# Side-chain substitutions in a minibinder against a MarR family regulator

The target is a MarR family winged helix-turn-helix transcriptional regulator from Actinomycetes.

Target sequence: MSETTSLRLDDQLCFALYSASATIVRAYRPMLEKIGLTYPQFLVMVVLWEDDDISVGTLAERLDLPANGLAPVLDRLVKAGLVERHRDPSDRRVHRMRLTAAGRDLEFDGSRIAGAVACRTRLSTDAITELRSSIQQLTNAMHDDSPLPGAEPAPLNGTGV

The starting design, a minibinder of 63 residues: MKLSKKELKYIVVNEIDMAVLFGVPPKNYREFFKAYLKKEFSDEDYEKFYDEFMKLFDEYINQ

The site was mostly helical. On the target, Val25, Tyr39, Pro40, Leu43 and Val73 offered nonpolar surface, while Leu37 and Thr38 lay in a loop, with Gln41 close by. Charged residues bordered this area, including Arg26, Arg29 and Glu33 on one side and Arg76 on the other. The binder laid helix 1 across the site, with further contacts from helices 2 and 3.

Every structure and every effect on binding described here was computed by a predictive model, and none was measured. Each round was compared with the baseline, meaning the best design up to that point.

## The flank around target Arg26 and Arg29

Round 1 made the substitution E40D in helix 2, where the binder's Glu40 formed salt bridges with target Arg26 and Arg29. The change was predicted to be damaging, and the baseline stayed. The model could not place the variant with confidence, so its contacts were unknown. Aspartate keeps the charge but is one methylene shorter, and it may have lacked the reach needed in this design.

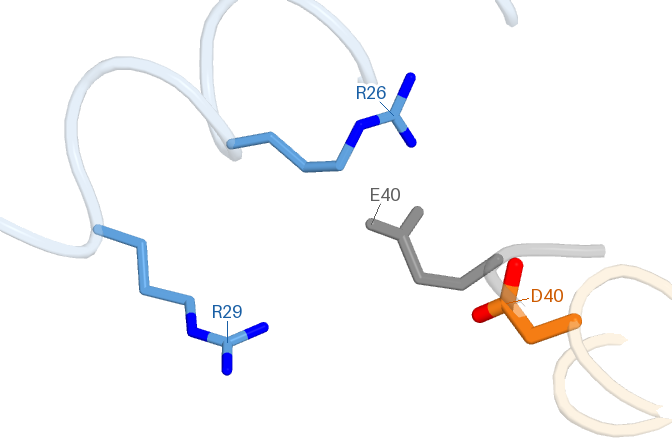
E40D beside target Arg26 and Arg29, with the old side chain in gray, the new one in orange and the target's residues in blue. Throughout, dashed lines are the polar contacts of just the one model drawn; only those that persist from model to model count as bonds in the text.

Round 2 tested N14W in helix 1. The binder's Asn14 rested against target Thr38 and hydrogen-bonded to the backbone of Tyr39. The substitution was predicted to be tolerated, with no clear gain, and was not kept. Trp14 spread over target Val25, Arg29, Leu32, Thr38 and Tyr39, but gave up the hydrogen bond. The binder's Tyr10 also lost its packing against target Arg29, Leu37 and Thr38, while gaining a hydrogen bond to the Glu33 backbone. These gains and losses may have cancelled.

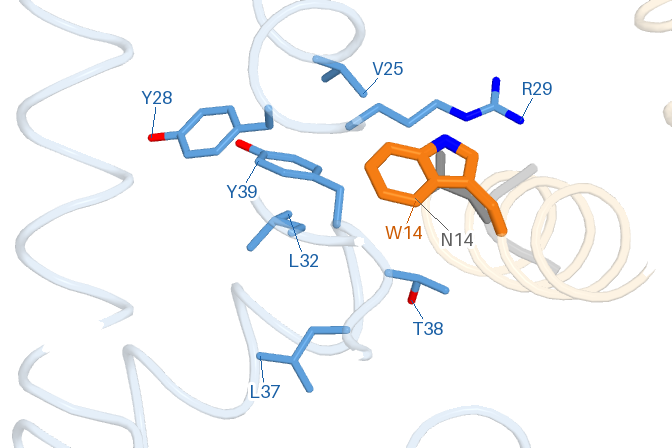
N14W among target Val25, Arg29, Leu32, Thr38 and Tyr39.

In round 3, K39W replaced a helix 2 lysine that lay against target Tyr18. The prediction came out level, and the lysine stayed. The tryptophan reached target Ser19 and Ala22 as well as Tyr18, so covering more of this peripheral surface apparently added little.

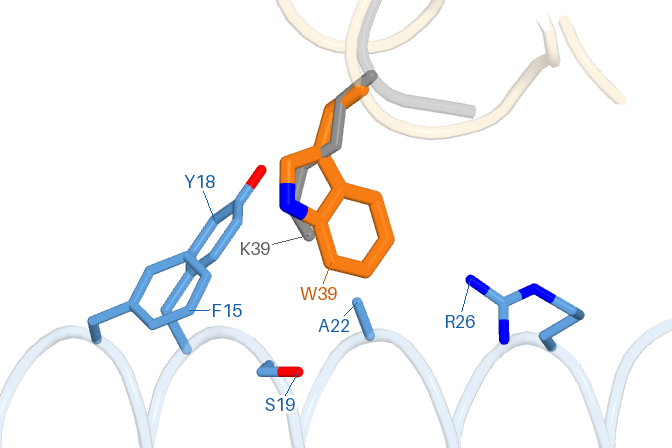
K39W near target Tyr18, Ser19 and Ala22.

## Helix 1, from the Glu33 edge inward

Round 4 combined E7R/Y10K/K39M. The binder's Glu7 sat near the like charge of target Glu33, and its Lys39 touched target Tyr18. Its Tyr10 lay against target Arg29, Glu33, Leu37 and Thr38 and hydrogen-bonded to the Leu37 backbone. The modelled interface deteriorated, and the set was dropped. No reliable binding pose emerged. Losing the well-connected tyrosine was a plausible cause, although the three effects could not be separated.

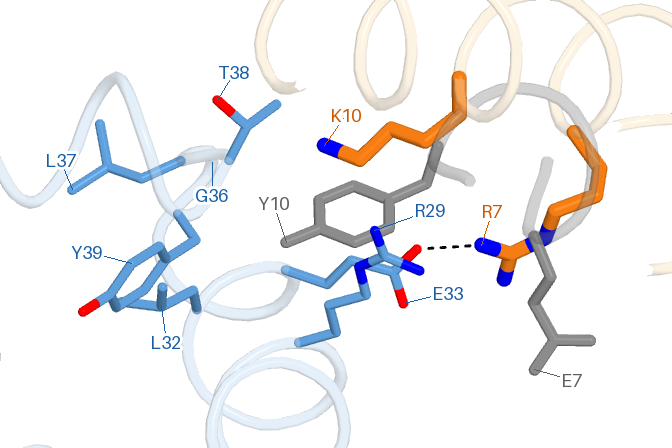
Y10K and E7R near target Arg29, Glu33, Leu37 and Thr38.

Round 5 changed only the glutamate near target Glu33, with E7Y. This was predicted to be harmless but no better, and the baseline was retained. The new tyrosine leaned on Glu33 and removed the pairing of negative charges, which suggests that the repulsion had cost little. Water can screen charges at the rim of an interface.

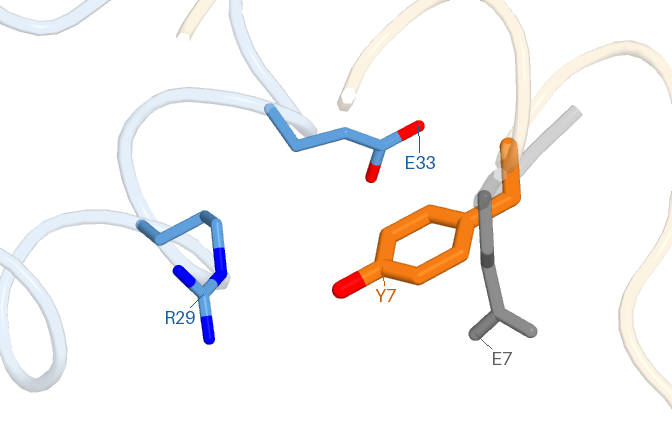
E7Y with target Arg29 and Glu33.

Round 6 introduced K6L, where the binder's lysine only grazed target Glu33. The modelled interface was essentially unchanged, and the substitution was not adopted. Leucine made equally faint contact, probably because the position was too far out for its chemistry to matter.

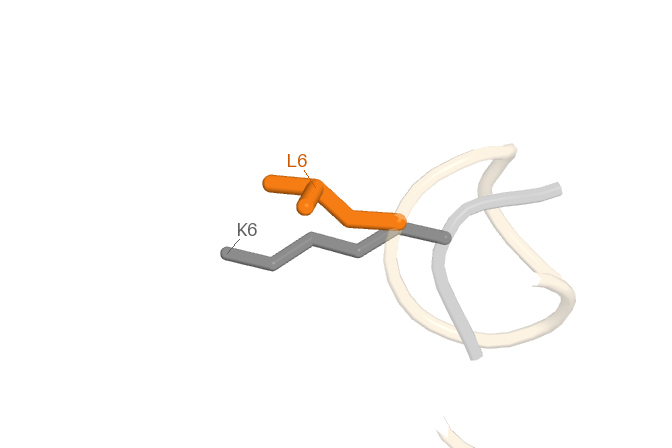
K6L, with no target residue near enough to be drawn.

Round 7 paired Y10D/D17M. The binder's Tyr10 lay along the target's Leu37 loop. Its Asp17 hydrogen-bonded to target Thr38 and Gln41, touched Thr38, Pro40 and Val73, and formed a salt bridge with Arg76. The pair came out far behind in the prediction and was discarded. The model found no trustworthy arrangement for the complex. Either change could have been responsible, since one removed a broad aromatic contact and the other a polar network.

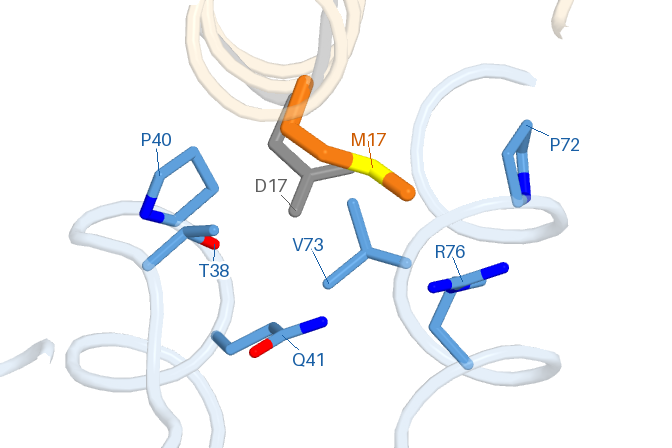
D17M among target Thr38, Pro40, Gln41, Val73 and Arg76.

## The middle of helix 1

Round 8 tested N14W/I16L. The binder's Asn14 contacted target Thr38 and the Tyr39 backbone, while its Ile16 merely brushed target Arg76. The pair was predicted to be strongly advantageous and became the baseline.

Trp14 lay against target Arg29, Leu32, Thr38 and Tyr39, and Leu16 still only brushed Arg76. The binder's Val13 gained contact with Arg76. Its Tyr10 traded packing against Arg29 and Thr38 for a hydrogen bond to the Glu33 backbone, and its Lys39 left target Tyr18. Because N14W alone had been neutral, the gain seemed to need Leu16, either by itself or together with the tryptophan. The contacts did not explain why. Leucine suits a helix better than beta-branched isoleucine, so it may have helped helix 1 settle into the site.

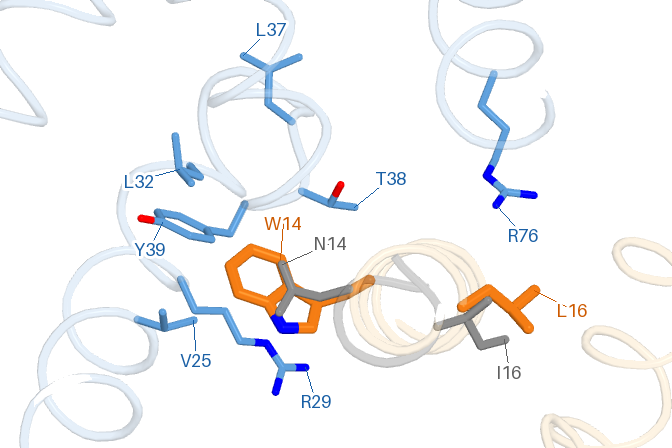
N14W and I16L with target Arg29, Leu32, Thr38, Tyr39 and Arg76.

In round 9, L16R replaced the newly installed leucine on the fringe of target Arg76. It was predicted to be very harmful, so Leu16 remained. Arg16 touched target Pro72, the binder's Lys9 now lay near the like charge of Arg76, and the salt bridge from binder Asp17 to Arg76 disappeared. Added positive charge probably displaced the target arginine from its partner. A position with little direct contact could thus still disturb its neighbours.

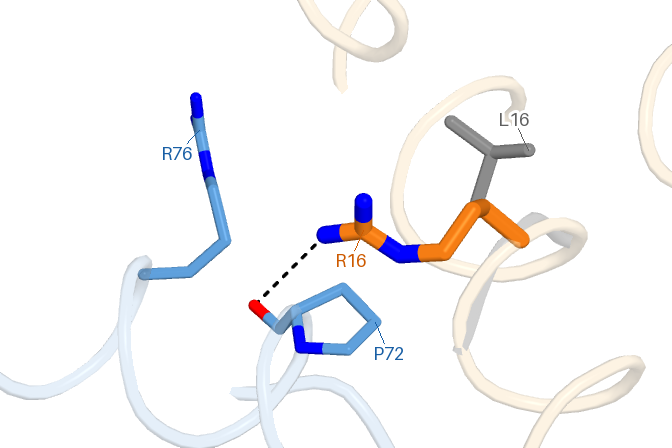
L16R near target Pro72 and Arg76.

Round 10 applied D17M alone, at the aspartate that linked target Thr38, Gln41 and Arg76. The modelled interface deteriorated sharply, and Asp17 was kept. The variant could not be positioned confidently. Methionine has no charge and is a poor hydrogen-bond partner, so it presumably left those polar groups unsatisfied. This substitution might have sufficed to explain round 7, which left the effect of Y10D unresolved.

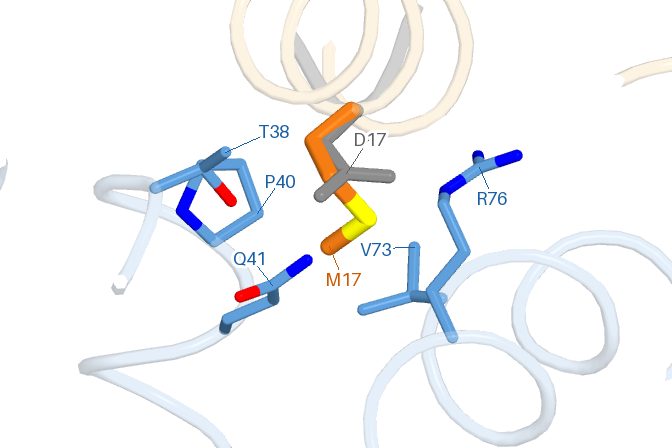
D17M, with the variant laid onto the earlier design's pose, beside target Thr38, Gln41 and Arg76.

## Around target Arg29 and Arg76

Round 11 made Y36Q in helix 2, where the binder's tyrosine hydrogen-bonded to target Arg29. The variant came out ahead in the prediction and became the baseline. Gln36 had no persistent contact with the target, but the binder's Glu40 regained a salt bridge to Arg29 that had lapsed since the starting design. Removing the ring may have freed the arginine to take a charged partner.

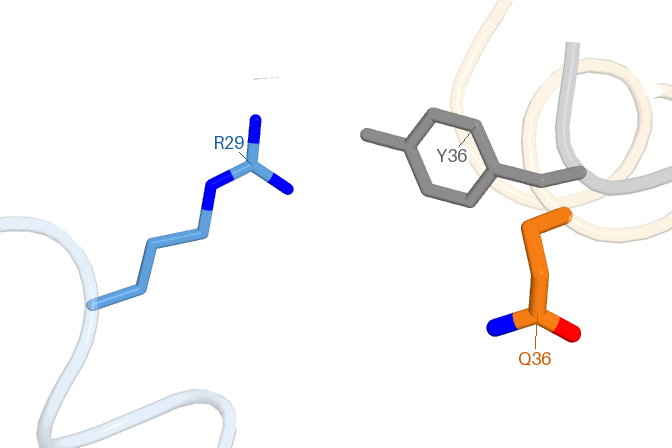
Y36Q beside target Arg29.

Round 12 tried E15D at a helix 1 glutamate that only skimmed target Arg29. It was predicted to be tolerated without benefit and was not carried forward. Asp15 made no lasting target contact. The same shortening had been damaging at binder position 40, but here there was apparently little to lose.

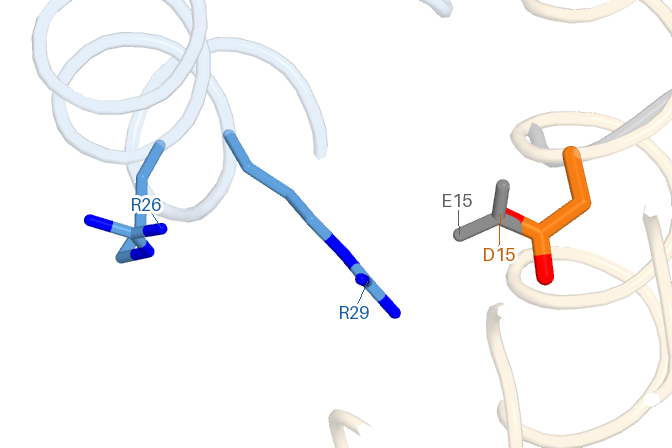
E15D near target Arg26 and Arg29.

Round 13 tested Y60E in helix 3. The binder's Tyr60 had touched and hydrogen-bonded to target Arg76 at the start, but had no consistent target contact in the current baseline. The substitution was predicted to be helpful and was adopted. Glu60 lay against Arg76 and formed a salt bridge with it, while the binder's Val13 lost its contact with that arginine. The likely benefit was that an idle side chain had become a complementary charge.

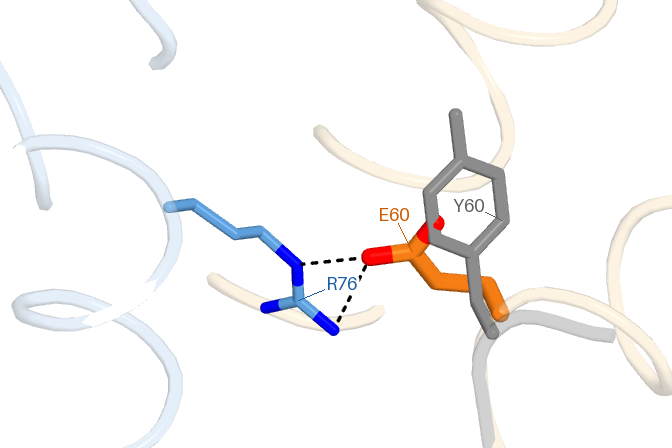
Y60E beside target Arg76.

## Helix 1 and the outlying positions of helix 2

Round 14 combined E7F/L16I. The binder's Glu7 was still close to target Glu33, and its Leu16 was in marginal contact with target Arg76. This design fell behind in the prediction, and neither change was kept. Phe7 rested on Glu33, Ile16 remained at the margin of Arg76, and the binder's Glu15 gained a salt bridge with target Arg29. These contacts offered no clear reason for the decline. An aromatic residue at position 7 had been harmless in round 5, so suspicion fell on the return to isoleucine. That reading agreed with round 8, although L16I was not isolated.

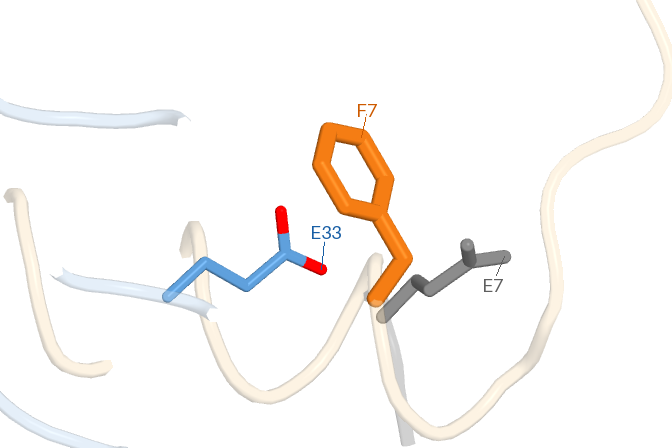
E7F beside target Glu33.

Round 15 made K34I at a helix 2 lysine with no sustained target contact. The prediction was about the same, and the baseline stood. Isoleucine did not engage the target either, which probably explained the lack of effect.

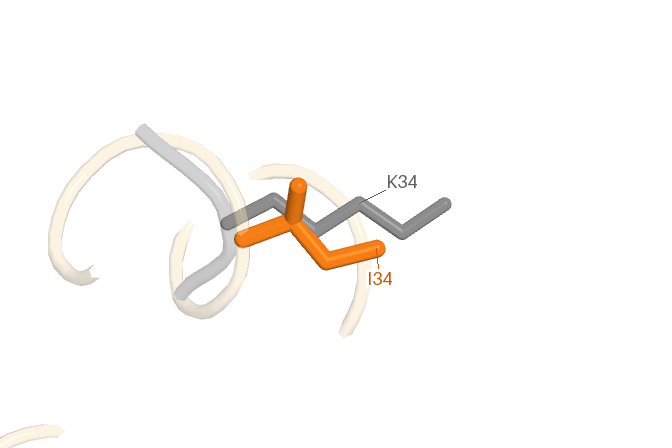
K34I, with no target residue within drawing range.

Round 16 brought together I11E/K34I/A35S. By then the binder's Ile11 made only glancing contact with target Arg29, and its Lys34 and Ala35 had no regular contact with the target. The modelled interface improved, and all three substitutions entered the baseline. Glu11 formed a salt bridge with Arg29 as the binder's Glu40 lost its own, and Leu16 came to rest against target Arg76. Ile34 and Ser35 remained out of contact. Pairing Arg29 with a charge on helix 1 was a plausible source of the gain, especially as K34I alone had been neutral, but a contribution from A35S or from the combination could not be excluded.

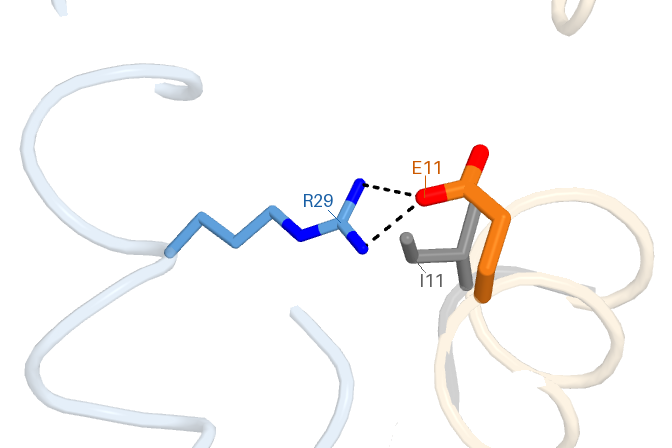
I11E beside target Arg29.

Round 17 tested Y10K/V13Y/W14L. The binder's Tyr10 lay against target Arg29, Glu33 and Leu37 and hydrogen-bonded to the backbones of the latter two. Its Val13 lightly touched target Thr38, Gln41 and Arg76, and its Trp14 covered Val25, Arg29, Leu32, Thr38 and Tyr39. The set was predicted to be severely damaging and was rejected.

Lys10 had no stable hold on the target, Leu14 reached only Arg29 and Thr38, and Tyr13 leaned on Arg76. The binder's Leu16 and Glu60 both lost their packing against Arg76, and its Glu7 moved away from target Glu33. A new contact from binder Val20 to target Gly69 and a restored bridge from binder Glu40 to Arg29 did not compensate. Losing both aromatic residues was a likely cause, though crowding by Tyr13 may also have contributed.

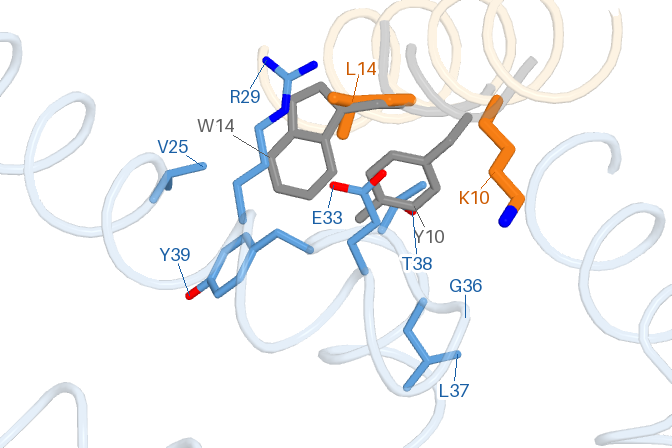
W14L and Y10K among target Val25, Arg29, Glu33, Leu37, Thr38 and Tyr39.

## The resulting complex

The best design overall was the baseline from round 16, carrying I11E/N14W/I16L/K34I/A35S/Y36Q/Y60E. It came out far ahead of the starting design in the prediction, with a confidently modelled interface.

Final sequence: MKLSKKELKYEVVWELDMAVLFGVPPKNYREFFISQLKKEFSDEDYEKFYDEFMKLFDEEINQ

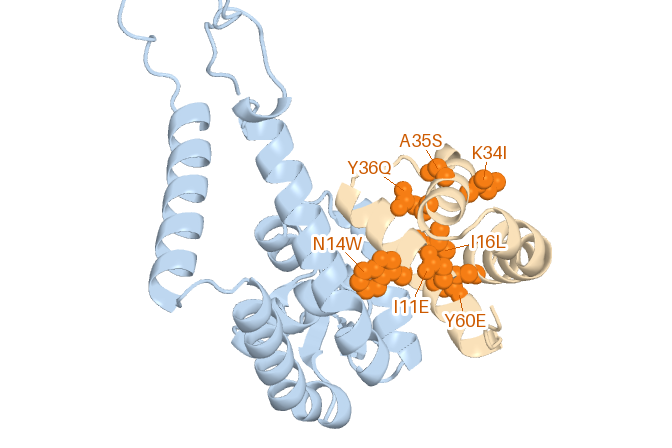
The whole final complex, with the target in pale blue, the binder in pale orange and the side chains that differ from the start as orange spheres.

## What the target wants from a binder

The predictions favored an interface carried by helix 1. The clearest requirement was the binder's Asp17, a small acidic side chain linking target Thr38, Gln41 and Arg76. Binder Tyr10 supplied a ring and hydrogen bonds to the target backbone at Glu33 and Leu37. Every design that replaced it fell behind, though always with other changes present. Trp14 covered the patch around target Val25, Leu32 and Tyr39, and was favored in company with the uncharged, helix-friendly Leu16. The binder's Met18, Val20 and Leu21, which were never varied, provided nonpolar contact with target Val25, Tyr39, Pro40, Leu43 and Val73.

At the borders, the predictions favored glutamates within reach of the target's arginines: binder Glu60 for Arg76 and, less certainly, Glu11 for Arg29. Glutamine was preferred to tyrosine at binder position 36. The binder's Gln63 also hydrogen-bonded to target Lys79, although its importance was untested.

The predictions argued against positive charge at binder position 16, a nonpolar replacement for Asp17, removal of the aromatic residues at 10 and 14 together and, at least in the starting design, a shorter acid at 40. Single substitutions at the peripheral binder positions 6, 7, 15, 34 and 39 made little difference to predicted binding.